Designing a nanobody against an Ecp2-like protein

The target is an Ecp2 effector protein-like domain-containing protein from Parathielavia appendiculata, possibly just one domain of it.

Target sequence: MRRLDLYQPELGASPKVDDCWRLHDNIAGDGTWTVSGWVQRTLATYGTCAVGVQSGTLELFKVGNGDIRALMRDSIQKFGGAGVVGAAGRMECQVVGVGTTTVYWGIYHT

The site combines strand residues, including G52 to Q54, A88 to R90, Y104 to G106 and Y108, with loop residues such as Y7, P9 to G12, W38, Q40 and T110. The binder is a nanobody of 113 residues, numbered sequentially along the chain rather than by an antibody scheme.

Starting nanobody: QVQLQESGGGLVQPGGSLRLSCAASGTDEILLEMGWYRQAPGKERELVASILIFGRADYAESVEGRFTISRDNVKNTLYLQMNSLKPEDTAMYYCRDGEYGSWGQGTQVTVSS

Folding the sequences together gives this model.
Amino acid sequence: MRRLDLYQPELGASPKVDDCWRLHDNIAGDGTWTVSGWVQRTLATYGTCAVGVQSGTLELFKVGNGDIRALMRDSIQKFGGAGVVGAAGRMECQVVGVGTTTVYWGIYHT
Amino acid sequence: QVQLQESGGGLVQPGGSLRLSCAASGTDEILLEMGWYRQAPGKERELVASILIFGRADYAESVEGRFTISRDNVKNTLYLQMNSLKPEDTAMYYCRDGEYGSWGQGTQVTVSS
Repeated sequence: MRRLDLYQPELGASPKVDDCWRLHDNIAGDGTWTVSGWVQRTLATYGTCAVGVQSGTLELFKVGNGDIRALMRDSIQKFGGAGVVGAAGRMECQVVGVGTTTVYWGIYHT
Repeated sequence: QVQLQESGGGLVQPGGSLRLSCAASGTDEILLEMGWYRQAPGKERELVASILIFGRADYAESVEGRFTISRDNVKNTLYLQMNSLKPEDTAMYYCRDGEYGSWGQGTQVTVSS
């Protein structure tokens, strides 16, 4: 279950909604990223918009394209009313191997 | 249950620099948003700078270009680098957890000849 914990920074700190919709649409299909969790990783960008993830563990984890599209859509719908959107939250992702870990995600300016 | 502890304040001459730190404890989570506020005697507490877990920093106009907010997500620690300090920057500086609204107890910054 994704947890959407919202922040909508004002002005030039947040990416444009239009760029984030285009990025959302560019993430096609049912693919996954396999991600090293120790550092922040930007998964995709378009224009002013980036989406990225990080965990608090060294274990590799998987992030699905569908989950990223969903958190982007939900964030834009909830907080994009002024034409910009910044958001962050938590979700549970599968670890390569056994179990899950909490993954932090963000939508932020490139 | 988040506990915030500021440090790094002190007395400094105009034009000097200080680096404030804020350690978050009482949680294993990386905090999604954190910020620095300040309050001078007789004035309302005002936002100085804020930062999302992955986002760009936002700054008050009065400090932009002189102050830099940053964070270390692994240590769950927030920083404020203050350069080119002015007497007008004299205030108690507070760390705030923007997600749950917790405040630290503050650290005093005094800029005086």

All structures and binding effects here are computed, not measured, and may be mistaken. Each variant is built on and compared with the template, the best design so far. Replacements are always in the binder.

1. What does L31E do in CDR1? Computed binding goes down sharply. L31 only grazes target R90, and although glutamate could in principle pair with that arginine, the variant has no reliable pose. So slight a contact does not explain the loss; the leucine may help shape its loop.

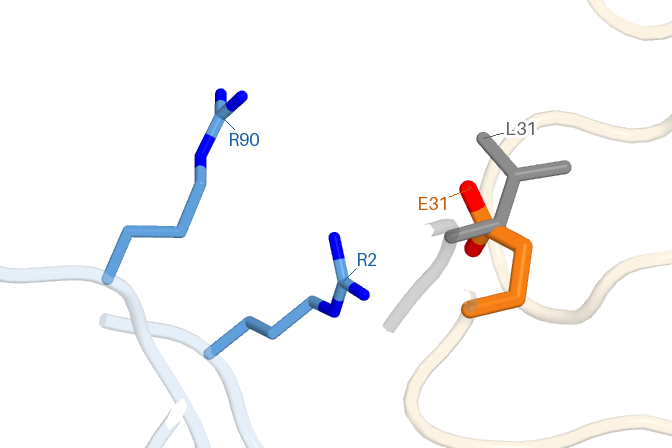
L31E near target R2 and R90, with the old side chain gray, the new one orange and target residues blue, as in all close-ups. Dashes in these pictures mark polar contacts in a single prediction; the description keeps to bonds found in a majority of the models.

2. How does F54L fare in CDR2? Predicted affinity increases, and this variant becomes the template. F54 lies against target Q40, V53, Q54, Y104, W105, G106 and Y108. Leucine gives up Q54 and Y104 but adds G52. Elsewhere, binder L47 meets target L11, binder D58 hydrogen-bonds to the target's G12 backbone, and binder E99 no longer sits near the like-charged target D5. The smaller hydrophobic side chain may let the binder settle differently.

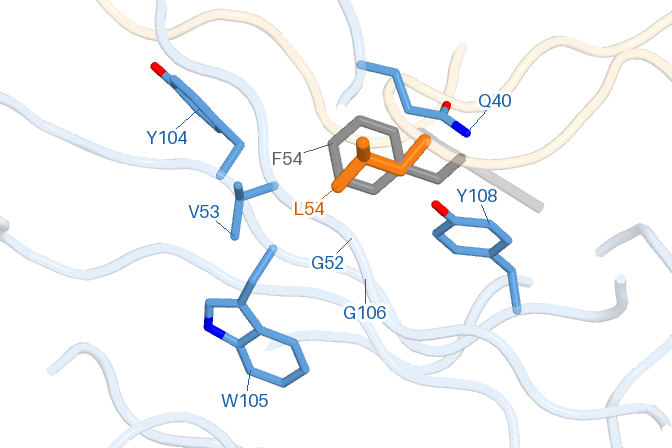
F54L with target Q40, G52, V53, Y104, W105, G106 and Y108.

3. What follows from L54M+R56Y, both in CDR2? The pair is predicted to be neutral, so the template stays. Methionine keeps leucine's contacts and adds target Q54, while tyrosine rests on target T110 where arginine only brushed A13. Binder I53 gains a backbone hydrogen bond to target Q54, but binder E33 now lies against the like-charged target E10. Gains and costs may cancel.

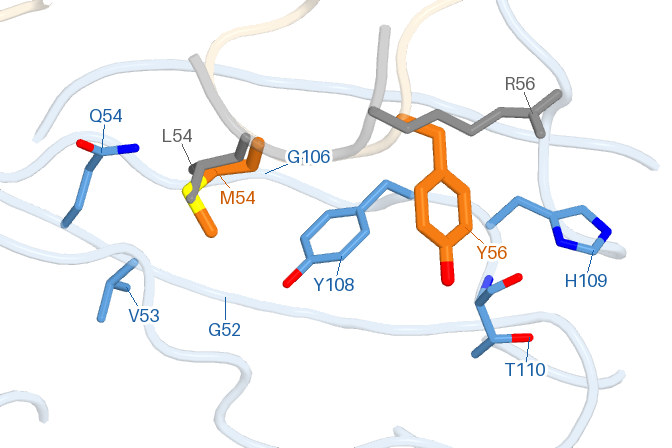
L54M+R56Y with target G52, V53, Q54, G106, Y108, H109 and T110.

4. What about L52R+G98K, in CDR2 and CDR3? The modelled interface improves, and both replacements enter the template. G98 offered a backbone hydrogen bond to target Y7, whereas lysine forms a salt bridge with target E10. L52 packed against target P9, while arginine only skims Y7 and P9. Binder R56 also gains a hydrogen bond to the target's T110 backbone. Positive charge near E10 is a plausible benefit, though neither replacement is tested alone.

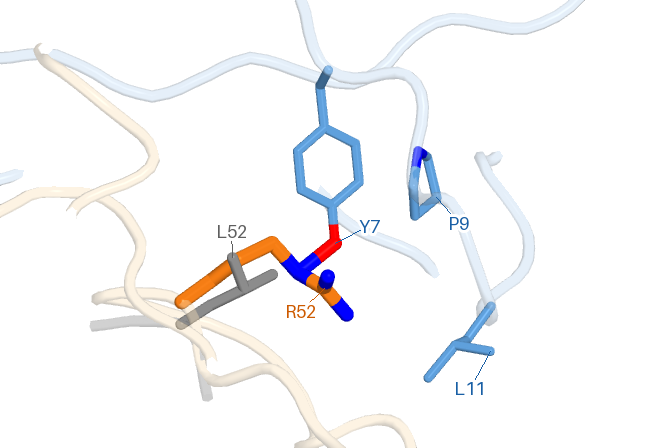
L52R with target Y7, P9 and L11.

5. Where does I53T+E99W lead? The variant ranks far worse, with no dependable placement on the target. In the template, I53 of CDR2 packs against target Q54 and Y104 and hydrogen-bonds to Q54 through the backbone, while E99 of CDR3 forms a salt bridge with target R90. Threonine offers less hydrophobic surface and tryptophan has no charge, so either could be responsible.

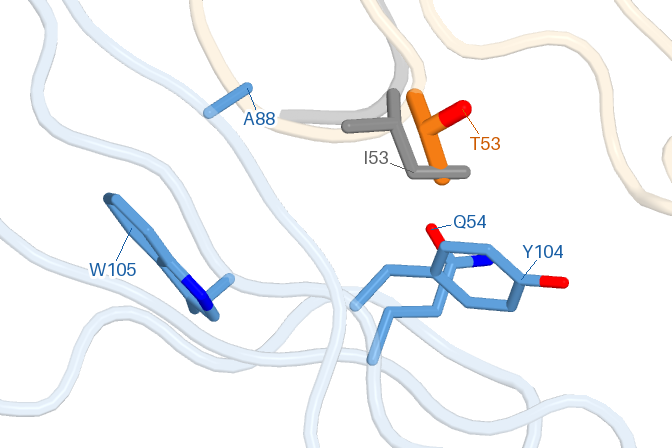
I53T with target Q54, A88, Y104 and W105.

6. And I53L+E99Y, at the same positions? Predicted affinity again decreases steeply, and the pose is uncertain. Leucine keeps isoleucine's size and hydrophobicity but branches differently, and tyrosine cannot make the salt bridge to target R90. Losing that charge pair is common to both variants, though position 53 may also be particular about shape.

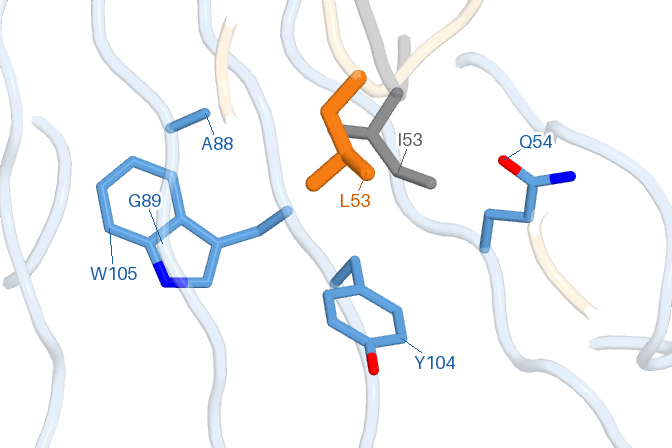
I53L with target Q54, A88, G89, Y104 and W105.

7. What is the effect of L31V+L32F in CDR1? It is predicted to be strongly deleterious, and no convincing complex emerges. L31 has little contact with target R90, but L32 lies on the target strand at A88, G89 and R90. A rigid ring may not fit there, or valine may disturb the loop, as glutamate perhaps did at 31.

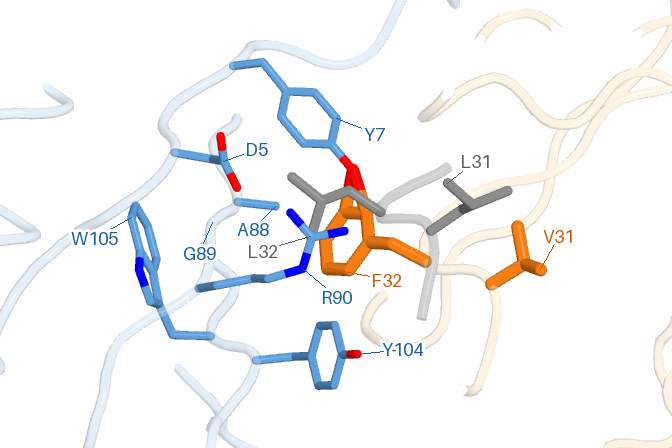
L31V+L32F with target D5, Y7, A88, G89, R90, Y104 and W105.

8. How does L54P+E99K compare? Computed binding goes down. Proline gains target Y104 but loses G106 and Y108, and lysine finds no lasting partner where glutamate paired with target R90. Binder E29 also loses its salt bridge to R90, and binder I30 its backbone hydrogen bond to it. Charge reversal may unsettle this whole cluster, although proline could contribute by constraining CDR2.

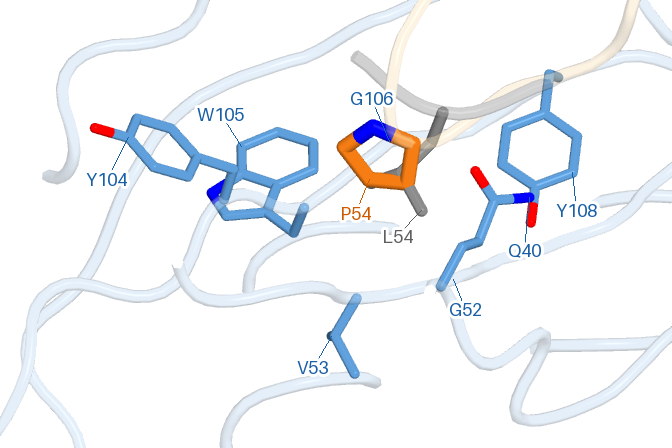
L54P with target Q40, G52, V53, Y104, W105, G106 and Y108.

9. What happens with L54F+Y100G? The variant ranks better and becomes the template. The restored phenylalanine keeps all of leucine's contacts and adds target Q54 and Y104. In CDR3, Y100 hardly reached target R90, and glycine makes no stable contact. Binder E29 gains packing on target Y104, while binder L32 loses it on target G89, and D58 on target G12. Since leucine was favored earlier, the gain could come from glycine, or from the ring suiting the altered template.

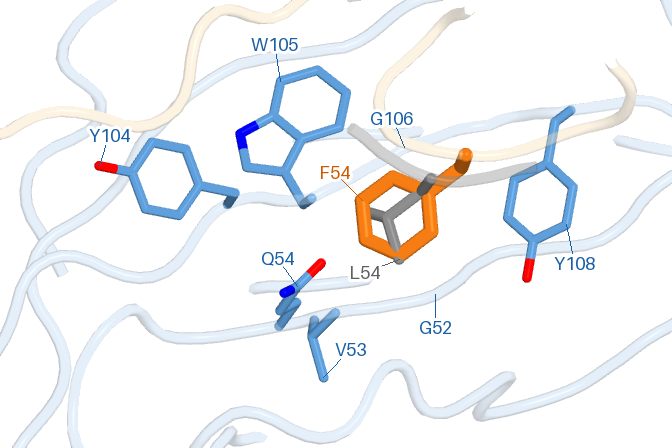
L54F with target G52, V53, Q54, Y104, W105, G106 and Y108.

10. What comes of E29D+R56E, in CDR1 and CDR2? The modelled interface deteriorates greatly. The shorter aspartate keeps the salt bridge to target R90 and hydrogen-bonds to Y104, but no longer packs against either. E56 contacts target Y108 and the H109 backbone, where arginine only grazed T110. The binder shifts, and its L32 and E33 lose hold of target Y7, which may outweigh the new contacts.

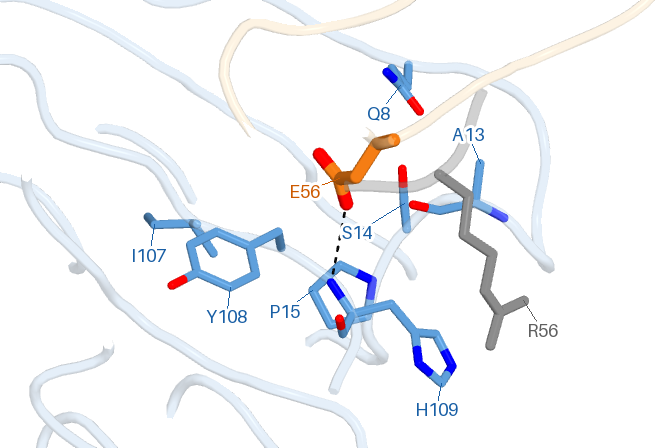
R56E, with the old binder laid onto the new pose, near target Q8, A13, S14, P15, I107, Y108 and H109.

11. How does CDR1 respond to I30M+E33K? Predicted affinity decreases markedly. Methionine preserves the backbone hydrogen bonds to target R90 and Y104 and adds packing on Q54. Lysine gains a salt bridge with target E10, but gives up glutamate's hydrogen bonds to Y7 and the E10 backbone, and its packing on P9. Binder R52 also loses target P9, and K98 its backbone bond to target Y7. The new charge pair may be poor compensation for that network.

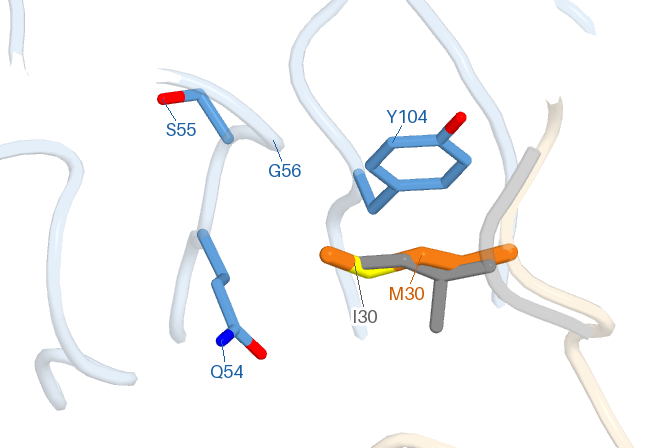
I30M with target Q54, S55, G56 and Y104.

12. What does E29R+F54L bring? Computed binding falls a long way, and the binder cannot be placed with confidence. E29 packed against target R90 and Y104 and paired with R90's charge, which arginine would repel. Leucine trims the broad contact of F54, but was beneficial in an earlier template, making the charge reversal the likelier cause.

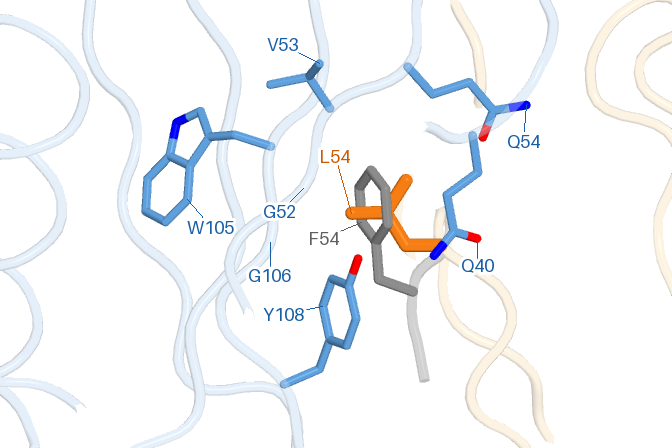
F54L with target Q40, G52, V53, Q54, W105, G106 and Y108.

13. How about F54S+K98P? This pair is predicted to be highly deleterious and yields no trustworthy pose. Serine is too small and polar to cover the target strands as phenylalanine does. Proline removes K98's salt bridge with target E10 and lacks a backbone NH, which could matter for the hydrogen bond to target Y7. Either loss might suffice.

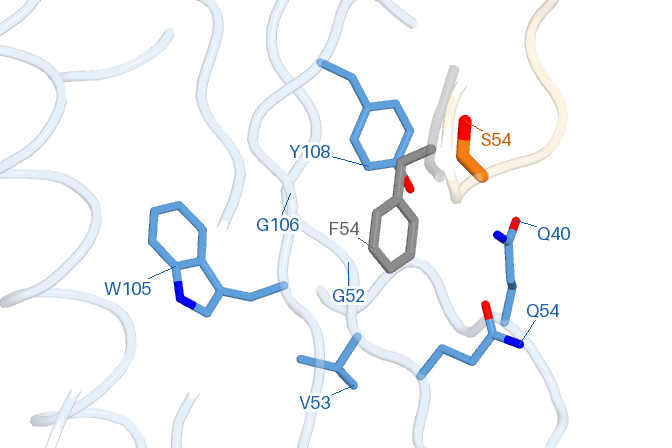
F54S, laid onto the earlier design's pose, with target Q40, G52, V53, Q54, W105, G106 and Y108.

14. What does R56H do alone? It ranks much worse. Arginine only brushed target T110, and histidine actually gains a hydrogen bond to the H109 backbone. Elsewhere, however, binder E29 loses its packing on target Y104, E33 its bond to the target's E10 backbone, and I53 its backbone bond to target Q40. The local contacts do not explain the drop, so the effect may be indirect.

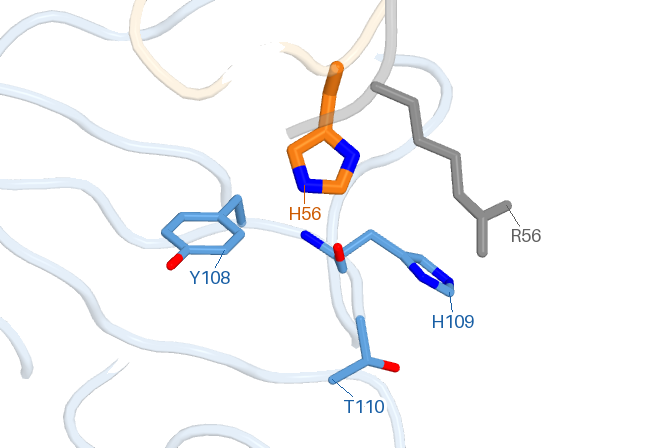
R56H with target Y108, H109 and T110.

15. Where does I30V+R96G leave the design? The modelled interface deteriorates severely, with no credible pose. I30 packs against target Y104 and forms backbone hydrogen bonds to R90 and Y104, while R96 of CDR3 scarcely meets target E10. Valine could weaken the packing, and glycine could loosen the base of CDR3, but their effects cannot be separated.

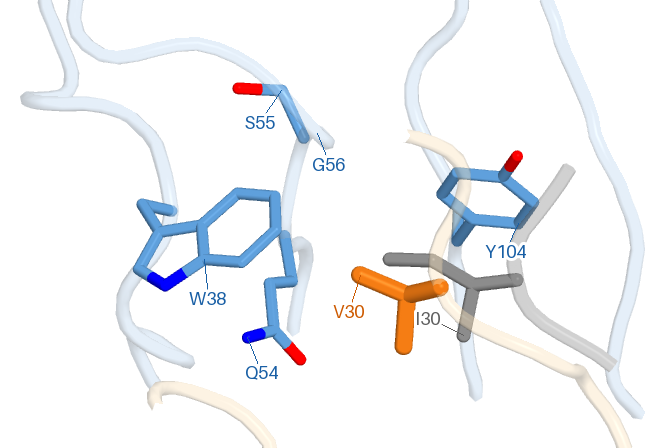
I30V with target W38, Q54, S55, G56 and Y104.

16. What is the result of E29K+F54L? Predicted affinity decreases drastically, and the placement is unresolved. Like arginine, lysine puts positive charge where glutamate paired with target R90. Repulsion would account for both variants, although both also carry the smaller leucine on the target strands.

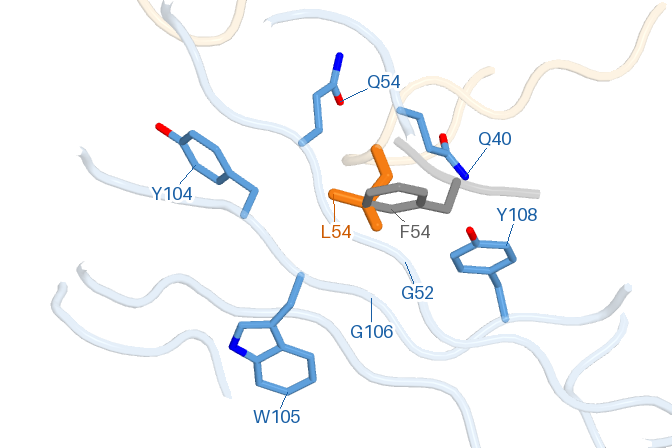
F54L with target Q40, G52, Q54, Y104, W105, G106 and Y108.

The best design is variant 9, which differs from the start by L52R+G98K+Y100G, with position 54 back at phenylalanine. It ranks far better than the starting nanobody, and its interface is predicted with confidence.

Final nanobody: QVQLQESGGGLVQPGGSLRLSCAASGTDEILLEMGWYRQAPGKERELVASIRIFGRADYAESVEGRFTISRDNVKNTLYLQMNSLKPEDTAMYYCRDKEGGSWGQGTQVTVSS

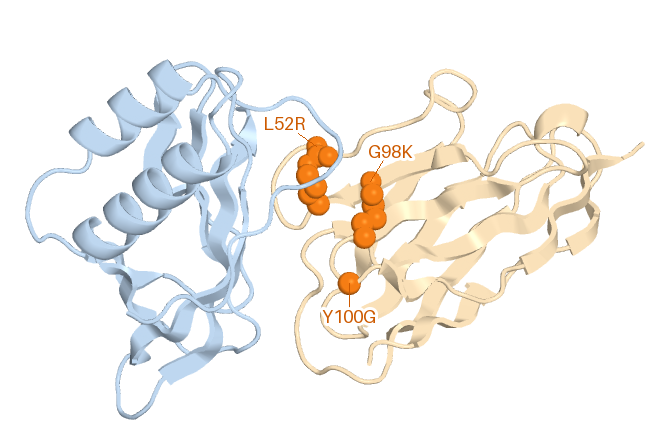
The whole final complex, with the target pale blue, the binder pale orange and side chains that differ from the start as orange spheres.

What does this target want from a binder? The predictions favor a sizeable hydrophobic side chain at binder position 54, phenylalanine or leucine depending on the background, covering the target strands around V53, W105 and Y108. They favor glutamates at binder 29 and 99 to pair with target R90, isoleucines at 30 and 53 against target Y104, and leucine at 32 on target A88 and R90. Along the target loop from Y7 to G12, the preferred design uses binder E33, R52 and D58 for hydrogen bonds, K98 for a salt bridge to E10, and framework L47 to pack on L11. Framework V74 rests on target W38, and position 100 can do without a side chain.

The predictions argue against positive or aromatic replacements of the glutamates facing R90, serine or proline at 54, and trading E33's hydrogen bonds for a charge pair, though these lessons all come from paired replacements. The single replacements L31E and R56H add a further caution: a residue that hardly contacts the target is not necessarily free to change.